A phenylalanine juts from one of the helices of NusB, a transcription antitermination protein, here taken from Acetobacter. Around it lie glutamines, a hydrophobic patch and several charged side chains, and this is the surface that an 89-residue minibinder is modelled against. Every structure and outcome described here comes from structure prediction, and no binding was measured.

The target sequence is: MAVQTHTPQRPRTAARLAAVQALFQIDQNADFADEVIQQFIIYRFNAEQAQLSYEEGCVPSPDVQLFDSVVKKALLHRGRITELLKETLPETWPVERLDPVLRALFMASMGELLENSIPAPVLINEYMDIAHGFFSGDEPKLVNGVLDTITTKLQADTKGHNAD

The starting binder is: DFLAEFLARLEERARRQRLEQIPYVRPGYDLLRRSRDAGGDEFLRFLLAPDDADGEAARELRDARRAFRFQLGISQRELERVREAVRAR

Folding the sequences together gives this model.
Amino acid sequence: MAVQTHTPQRPRTAARLAAVQALFQIDQNADFADEVIQQFIIYRFNAEQAQLSYEEGCVPSPDVQLFDSVVKKALLHRGRITELLKETLPETWPVERLDPVLRALFMASMGELLENSIPAPVLINEYMDIAHGFFSGDEPKLVNGVLDTITTKLQADTKGHNAD
Amino acid sequence: DFLAEFLARLEERARRQRLEQIPYVRPGYDLLRRSRDAGGDEFLRFLLAPDDADGEAARELRDARRAFRFQLGISQRELERVREAVRAR
Repeated sequence: MAVQTHTPQRPRTAARLAAVQALFQIDQNADFADEVIQQFIIYRFNAEQAQLSYEEGCVPSPDVQLFDSVVKKALLHRGRITELLKETLPETWPVERLDPVLRALFMASMGELLENSIPAPVLINEYMDIAHGFFSGDEPKLVNGVLDTITTKLQADTKGHNAD
Repeated sequence: DFLAEFLARLEERARRQRLEQIPYVRPGYDLLRRSRDAGGDEFLRFLLAPDDADGEAARELRDARRAFRFQLGISQRELERVREAVRAR
């Protein structure tokens, strides 16, 4: 029997996806972050919501603490993230012309990179999985290139601190 | 019917998750609701349109389409299943 087995849950990837969705919403609606976070917890992560979708298969439960952390890190570092993104993108691609979903993805990923709490390759792979899941063009290549360049800049700043 | 079920799931998800209030999502949601009696044809054309048109109006439409897909959690894999079901009509 070809059983449709339960796919292994990816609560950390689901949390990062949700964080990008929340940052997109904050960007477009000018909503307060805490209100958006609570809206996600109540309406997107609620066990009763998951149970109502039971017959369609289980949706992985996001890591709520990671979700909250990613959104808040992005907002804490918003100014520096915007500055780094402008420095890294080509002159012909101002941040304002980025796909709003991509802009939110960079907010989440670069906020985590600036906090330096997990290895950058692990982090980049998580956001590359999200990018590949939702874009079919050259967007994943842009994401990889930008995040790789940002990582290199941040590593050089750390090493160059004492090399002056 | 896969398409009818897909369209019903999207409408219910948007309503229960209060996504219809998001500016980029609202136009696609309104189109989904208005297209119901025609089997969702106009909504499906919106959802499946290619992203390669030039110009400011085309870019705005692309951004709305991508935002709708992303906020509703419609992956490229699910989108391809929808595309194949539409072709099979």

That phenylalanine is the target's F24, and the binder's I22, Y24, A67 and Q71 gather around it. Each mutant is made from the best design so far, called the baseline, and is compared with it.

What happens with F70K, in the binder's fourth helix? The mutant ranks far worse. The binder's F70 lies against the target's L17, V20, Q21, V101 and F134, and its backbone forms a hydrogen bond with that same Q21. With lysine, the prediction cannot place the binder reliably. A likely reason is that a charged amine would have to shed its water to enter this largely hydrophobic pocket. F70 stays.

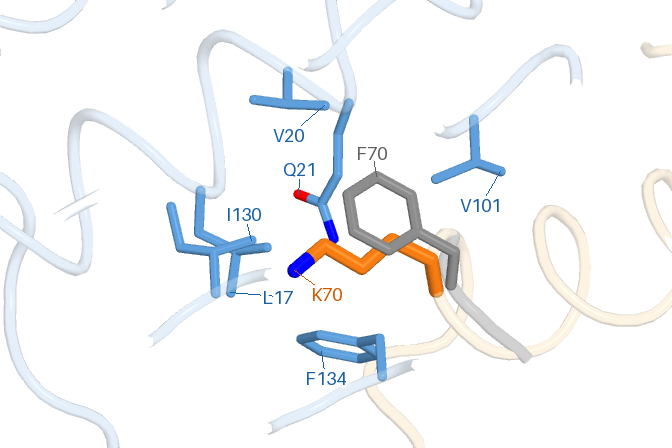
F70K, overlaid on the earlier pose near target L17, V20, V101 and F134, with the old side chain gray, the new one orange and target residues blue. Only one of the repeated predictions is pictured each time, with dashes for its possible hydrogen bonds; only those that persist from model to model count as bonds in the text.

How does D63E+A67V, also in the fourth helix, compare? It underperforms in silico. The binder's D63 sits close to the like-charged target D99, whereas glutamate only grazes target P100. Valine meets target F24, as alanine did. Elsewhere, binder I22 loses target Q25, binder Q71 loses target F24, and binder Q76 loses its hydrogen bond to the backbone of target F134. The branched valine may crowd its neighbours, but the two replacements cannot be separated, and both are dropped.

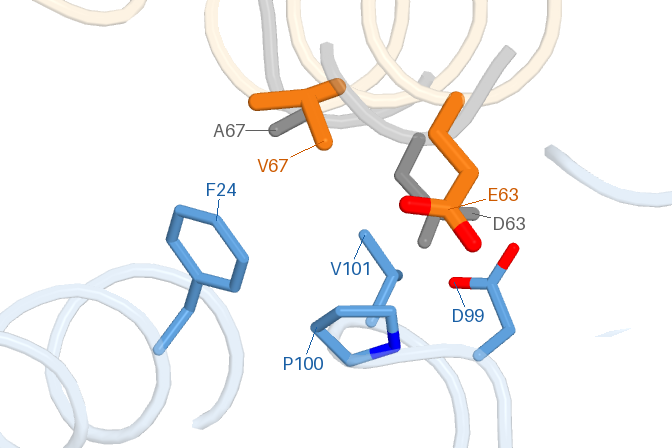
D63E+A67V beside target F24, D99 and P100.

What about R13K, in the first helix? It ranks about the same. Neither arginine nor lysine holds a lasting contact with the target here, and the positive charge is preserved, so little would be expected to change. The baseline keeps R13.

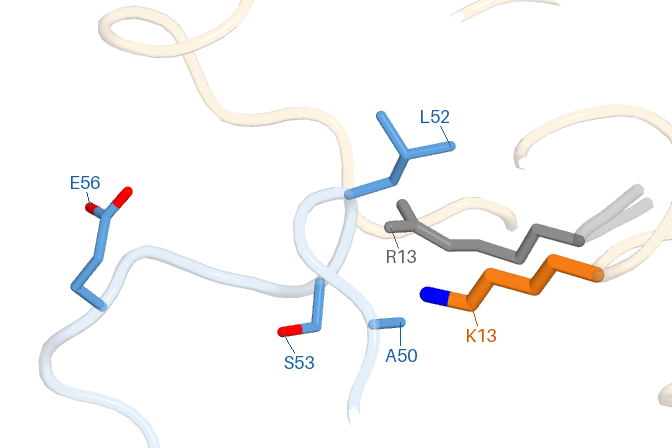
R13K, with target A50, L52, S53 and E56.

Where does F70V+I74A land? It ranks worse than the baseline. Valine keeps the backbone hydrogen bond, still meets target Q21, V101 and F134, and picks up target F24, but it no longer reaches L17 or V20. In the loop after the fourth helix, a faint touch from I74 to target F134 becomes an equally faint one from alanine to target G133. An underfilled pocket is a plausible cause, though I74A may contribute. Neither replacement is kept.

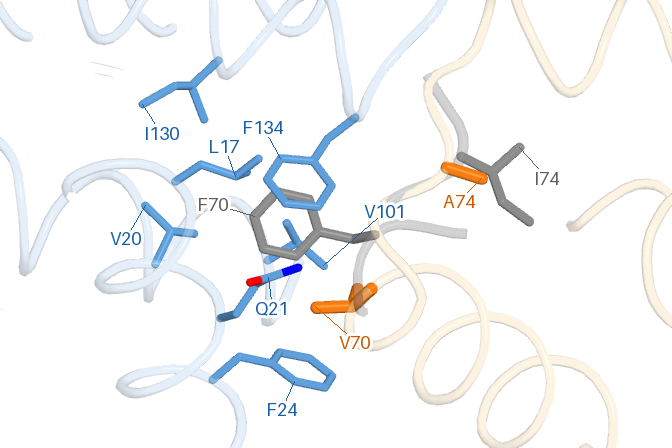
F70V+I74A among target L17, V20, F24, V101 and F134.

Does R16K+L19I, at the end of the first helix and in the following loop, change the ranking? The mutant is about level with the baseline. Lysine brushes target Y43, as arginine did, and also target Q49. Isoleucine rests against target R44 just as leucine did. Both replacements preserve the chemistry and roughly the contacts, and the baseline is unchanged.

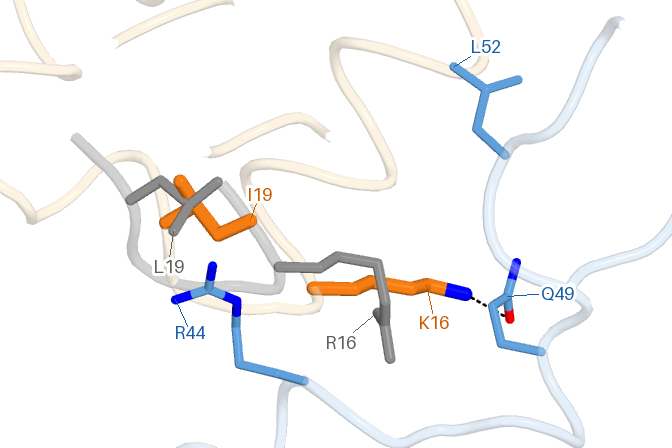
R16K+L19I near target R44, Q49 and L52.

How does D63H+F70N fare? It underperforms by a wide margin in silico. No dependable binding arrangement emerges, so there are no new contacts to examine. Histidine removes the acid beside target D99, while asparagine puts a small polar amide where the ring filled the pocket. Given the lysine result, position 70 is the likelier culprit, although this pair cannot prove it. Both are discarded.

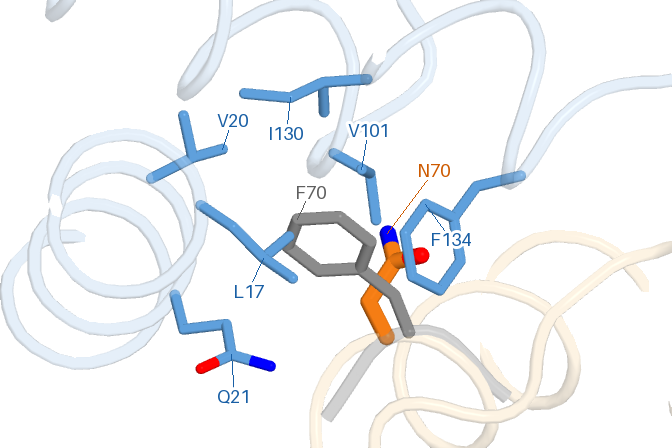
F70N, overlaid on the earlier pose, with target L17, V20, Q21, V101 and F134.

What comes of I74H+Q76E, in the loop and the fifth helix? This mutant ranks worse. Histidine skims target F134 much as isoleucine did. The binder's Q76 lies along target G133, F134 and F135 and forms a hydrogen bond to the F134 backbone, but glutamate retains only the backbone-to-backbone bond with G133. A carboxylate cannot donate a hydrogen bond as an amide can, which may be part of the explanation. The baseline stands.

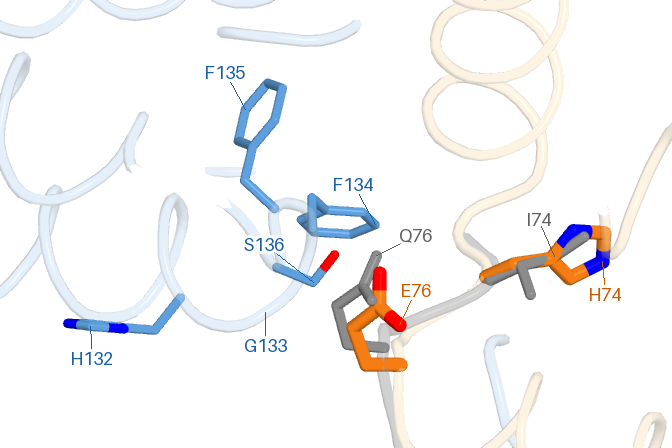
I74H+Q76E along target G133, F134 and F135.

And R66L+F70L, both in the fourth helix? The ranking is essentially unchanged. The binder's R66 forms salt bridges with target D99 and E139. Leucine gives these up, while staying against target F135 and adding V101. At position 70, leucine keeps the pocket contacts apart from target L17 and gains F24.

The neighbours adjust as well. Binder R69 now lies against target F134 and forms hydrogen bonds to the backbone of G133 and F134, while binder Q71 loses target F24 and binder Q76 loses its F134 hydrogen bond and F135 contact. Gains and losses may cancel, and a sizeable hydrophobic residue seems acceptable at position 70, at least in this company. The baseline retains R66 and F70.

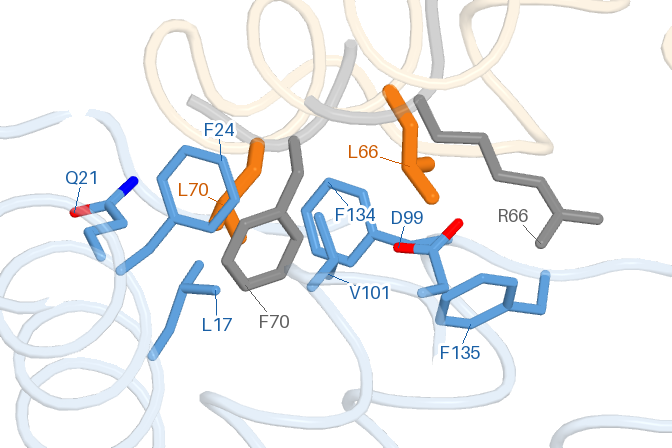
R66L+F70L, with target L17, F24, D99, V101, F134 and F135.

What is the effect of S75D+E78V, in the loop and the fifth helix? The mutant outperforms the baseline in silico. Serine only grazed target G133 and F134, and aspartate settles against both. E78 had no regular partner, but valine meets target Y54, as does binder F6. Binder Q76 gives up its hydrogen bond to target F134 and its contact with F135, so those are evidently dispensable here. Covering the tyrosine ring with nonpolar groups could explain the gain, though neither replacement is tested alone. Both enter the baseline.

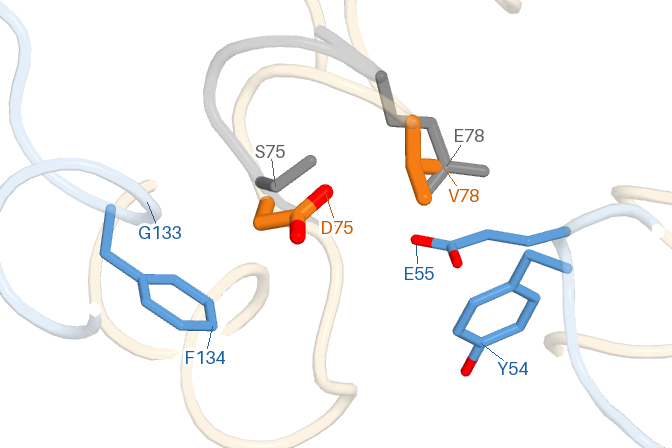
S75D+E78V beside target Y54, E55, G133 and F134.

How does L19F+F70N perform? It ranks far worse, and the model finds no trustworthy placement for the binder. The baseline has L19 against target R44 and F70 in the hydrophobic pocket. Asparagine at 70 has now given the same result with different partners, which points toward polarity in the pocket and leaves the effect of L19F unknown. Neither is carried forward.

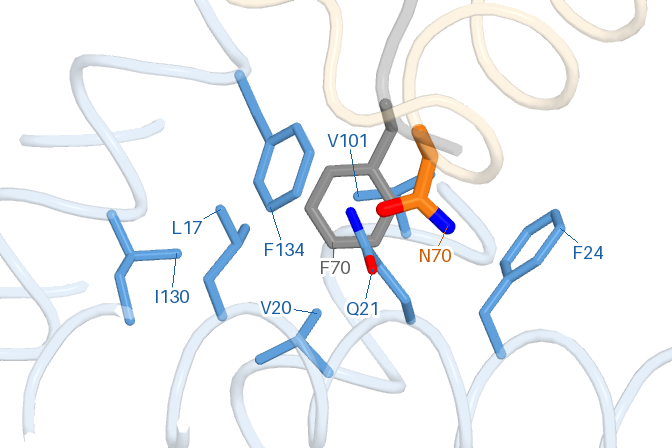
F70N, with target L17, V20, Q21, F24, V101 and F134.

What does E11D, in the first helix, do? It makes no real difference to the ranking. Neither acid engages the target consistently, and although binder R13 gains a contact with target L52, no advantage follows. The baseline keeps E11.

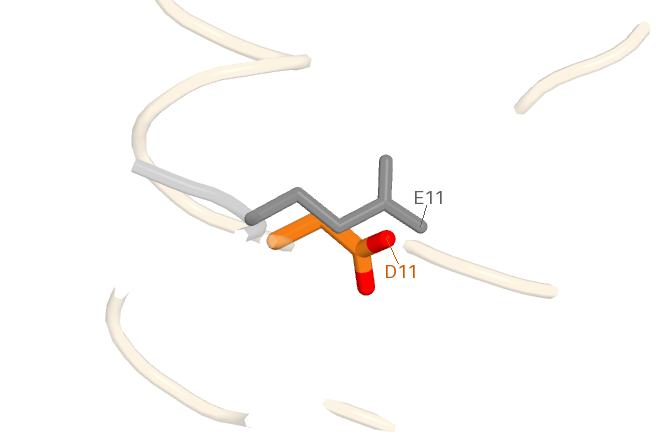
E11D, with no target residue close enough to be drawn.

Where does Q76E+R81E, both in the fifth helix, rank? It underperforms the baseline in silico. Position 76 has just its backbone bond to target G133 before and after, and position 81 has no stable contact either way. The changes appear elsewhere: binder F6 and V78 both lose target Y54, and binder D63 no longer sits close to target D99. Added negative charge may shift the helix on a surface that includes target E55 and E139. Both mutants containing Q76E rank worse, but neither isolates it. The pair is dropped.

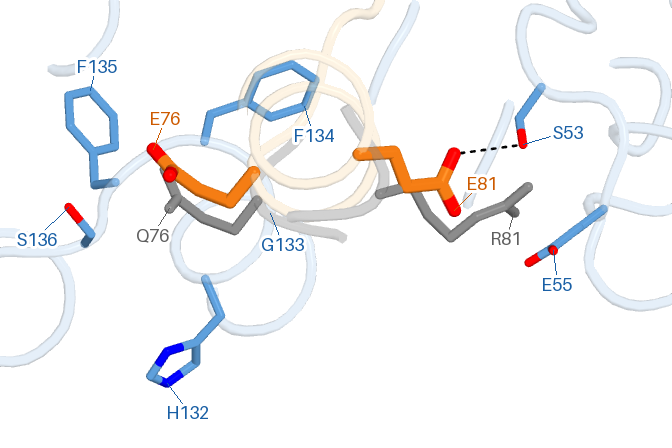
Q76E+R81E near target S53, E55, G133, F134 and F135.

What follows from D63F+L72S, in the fourth helix? This mutant ranks better. Phenylalanine replaces the acid beside target D99 with a ring that lies against target F24, Q28 and P100. Position 72 stays marginal, trading a light touch on target Y54 for one on L52. Less charge repulsion and more nonpolar contact make D63F the likelier source of the gain, though L72S may share in it. Both join the baseline.

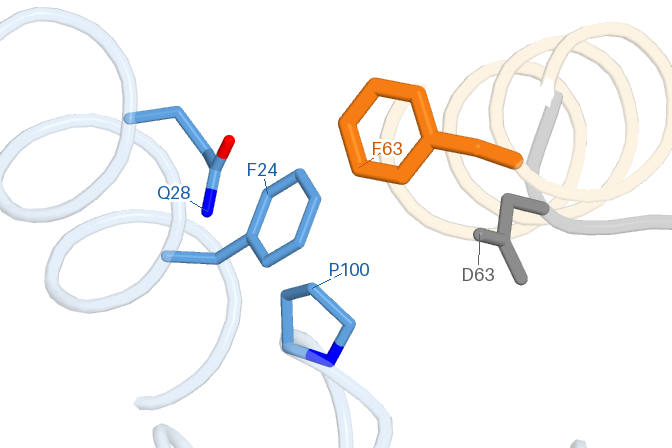
D63F beside target F24, Q28 and P100.

What does E11D do on this baseline? Here it outperforms in silico. Position 11 still makes no sustained contact, but the loop after the first helix changes. The binder's Q21 gains a hydrogen bond to target Q39 and another, through its backbone, to target N29. Binder I22 gains target F24, while binder L19 loses target R44. The contacts do not reveal how a shorter acid would cause this, and its earlier neutral result suggests dependence on context or variation between predictions. D11 is adopted.

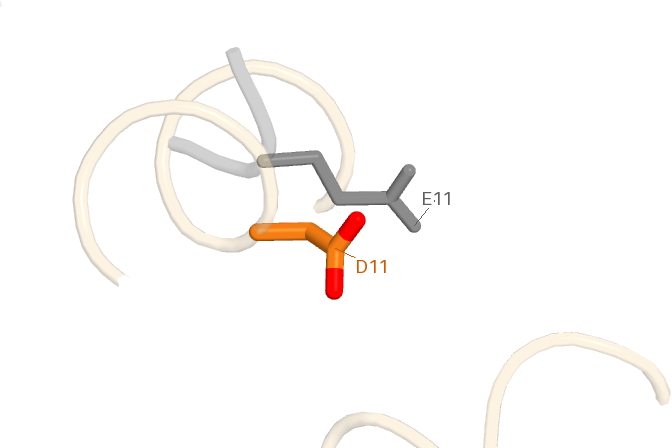
E11D, shown without target residues because none lies near enough.

How does R9L+I22Y, in the first helix and the following loop, compare? It ranks far worse. Leucine keeps target Y54 and adds L52, but loses the hydrogen bond that R9 makes to the backbone of target S53. The binder's I22 nestles against target F24, Q25 and Q28, whereas tyrosine leaves F24 and Q28 and forms hydrogen bonds with Q25 and Q39. Binder Q21 loses its bonds to target N29 and Q39, and binder P23 loses target Q28, although binder F63 gains F24. The larger ring may displace the loop, and the lost arginine bond may also matter. Neither replacement is kept.

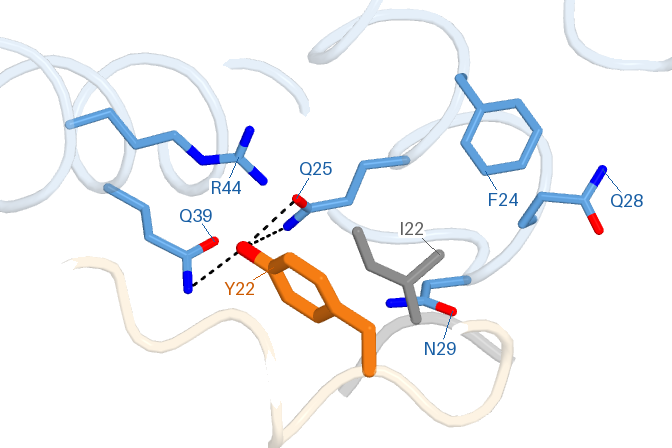
I22Y among target F24, Q25, Q28, N29 and Q39.

The best design overall carries E11D+D63F+L72S+S75D+E78V. It ranks far better than the start, and its interface is predicted with confidence.

Its sequence is: DFLAEFLARLDERARRQRLEQIPYVRPGYDLLRRSRDAGGDEFLRFLLAPDDADGEAARELRFARRAFRFQSGIDQRVLERVREAVRAR

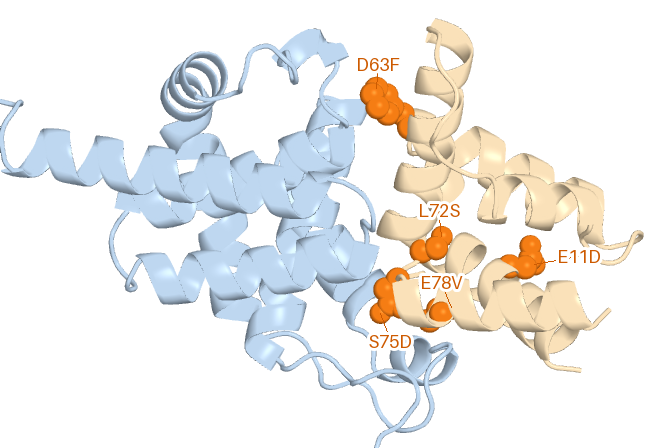
The final complex, with the target pale blue, the binder pale orange and the side chains that differ from the start as orange spheres.

The predictions favor, above all, a large hydrophobic side chain at binder position 70, filling the pocket lined by target L17, V20, V101 and F134. Phenylalanine suits it, and leucine is tolerated alongside R66L. Around target F24, they favor retaining the binder's I22, Y24, small A67 and hydrogen-bonding Q71. Near target D99 and P100, the preferred design has an aromatic ring at 63 in place of an acid, while binder R66 pairs with target D99 and E139, bridges that the leucine pair does without.

Target Y54 offers a further nonpolar anchor, covered by binder F6, L10, I74 and V78, with binder R9 bonding to the adjacent backbone. Binder D75 and Q76 follow the target's G133 and F134. The clearest thing to avoid is a charged or polar residue at 70. Valine at 70, glutamate at 76, and the pairs D63E+A67V and R9L+I22Y are also disfavored, though each of those replacements is seen only in combination.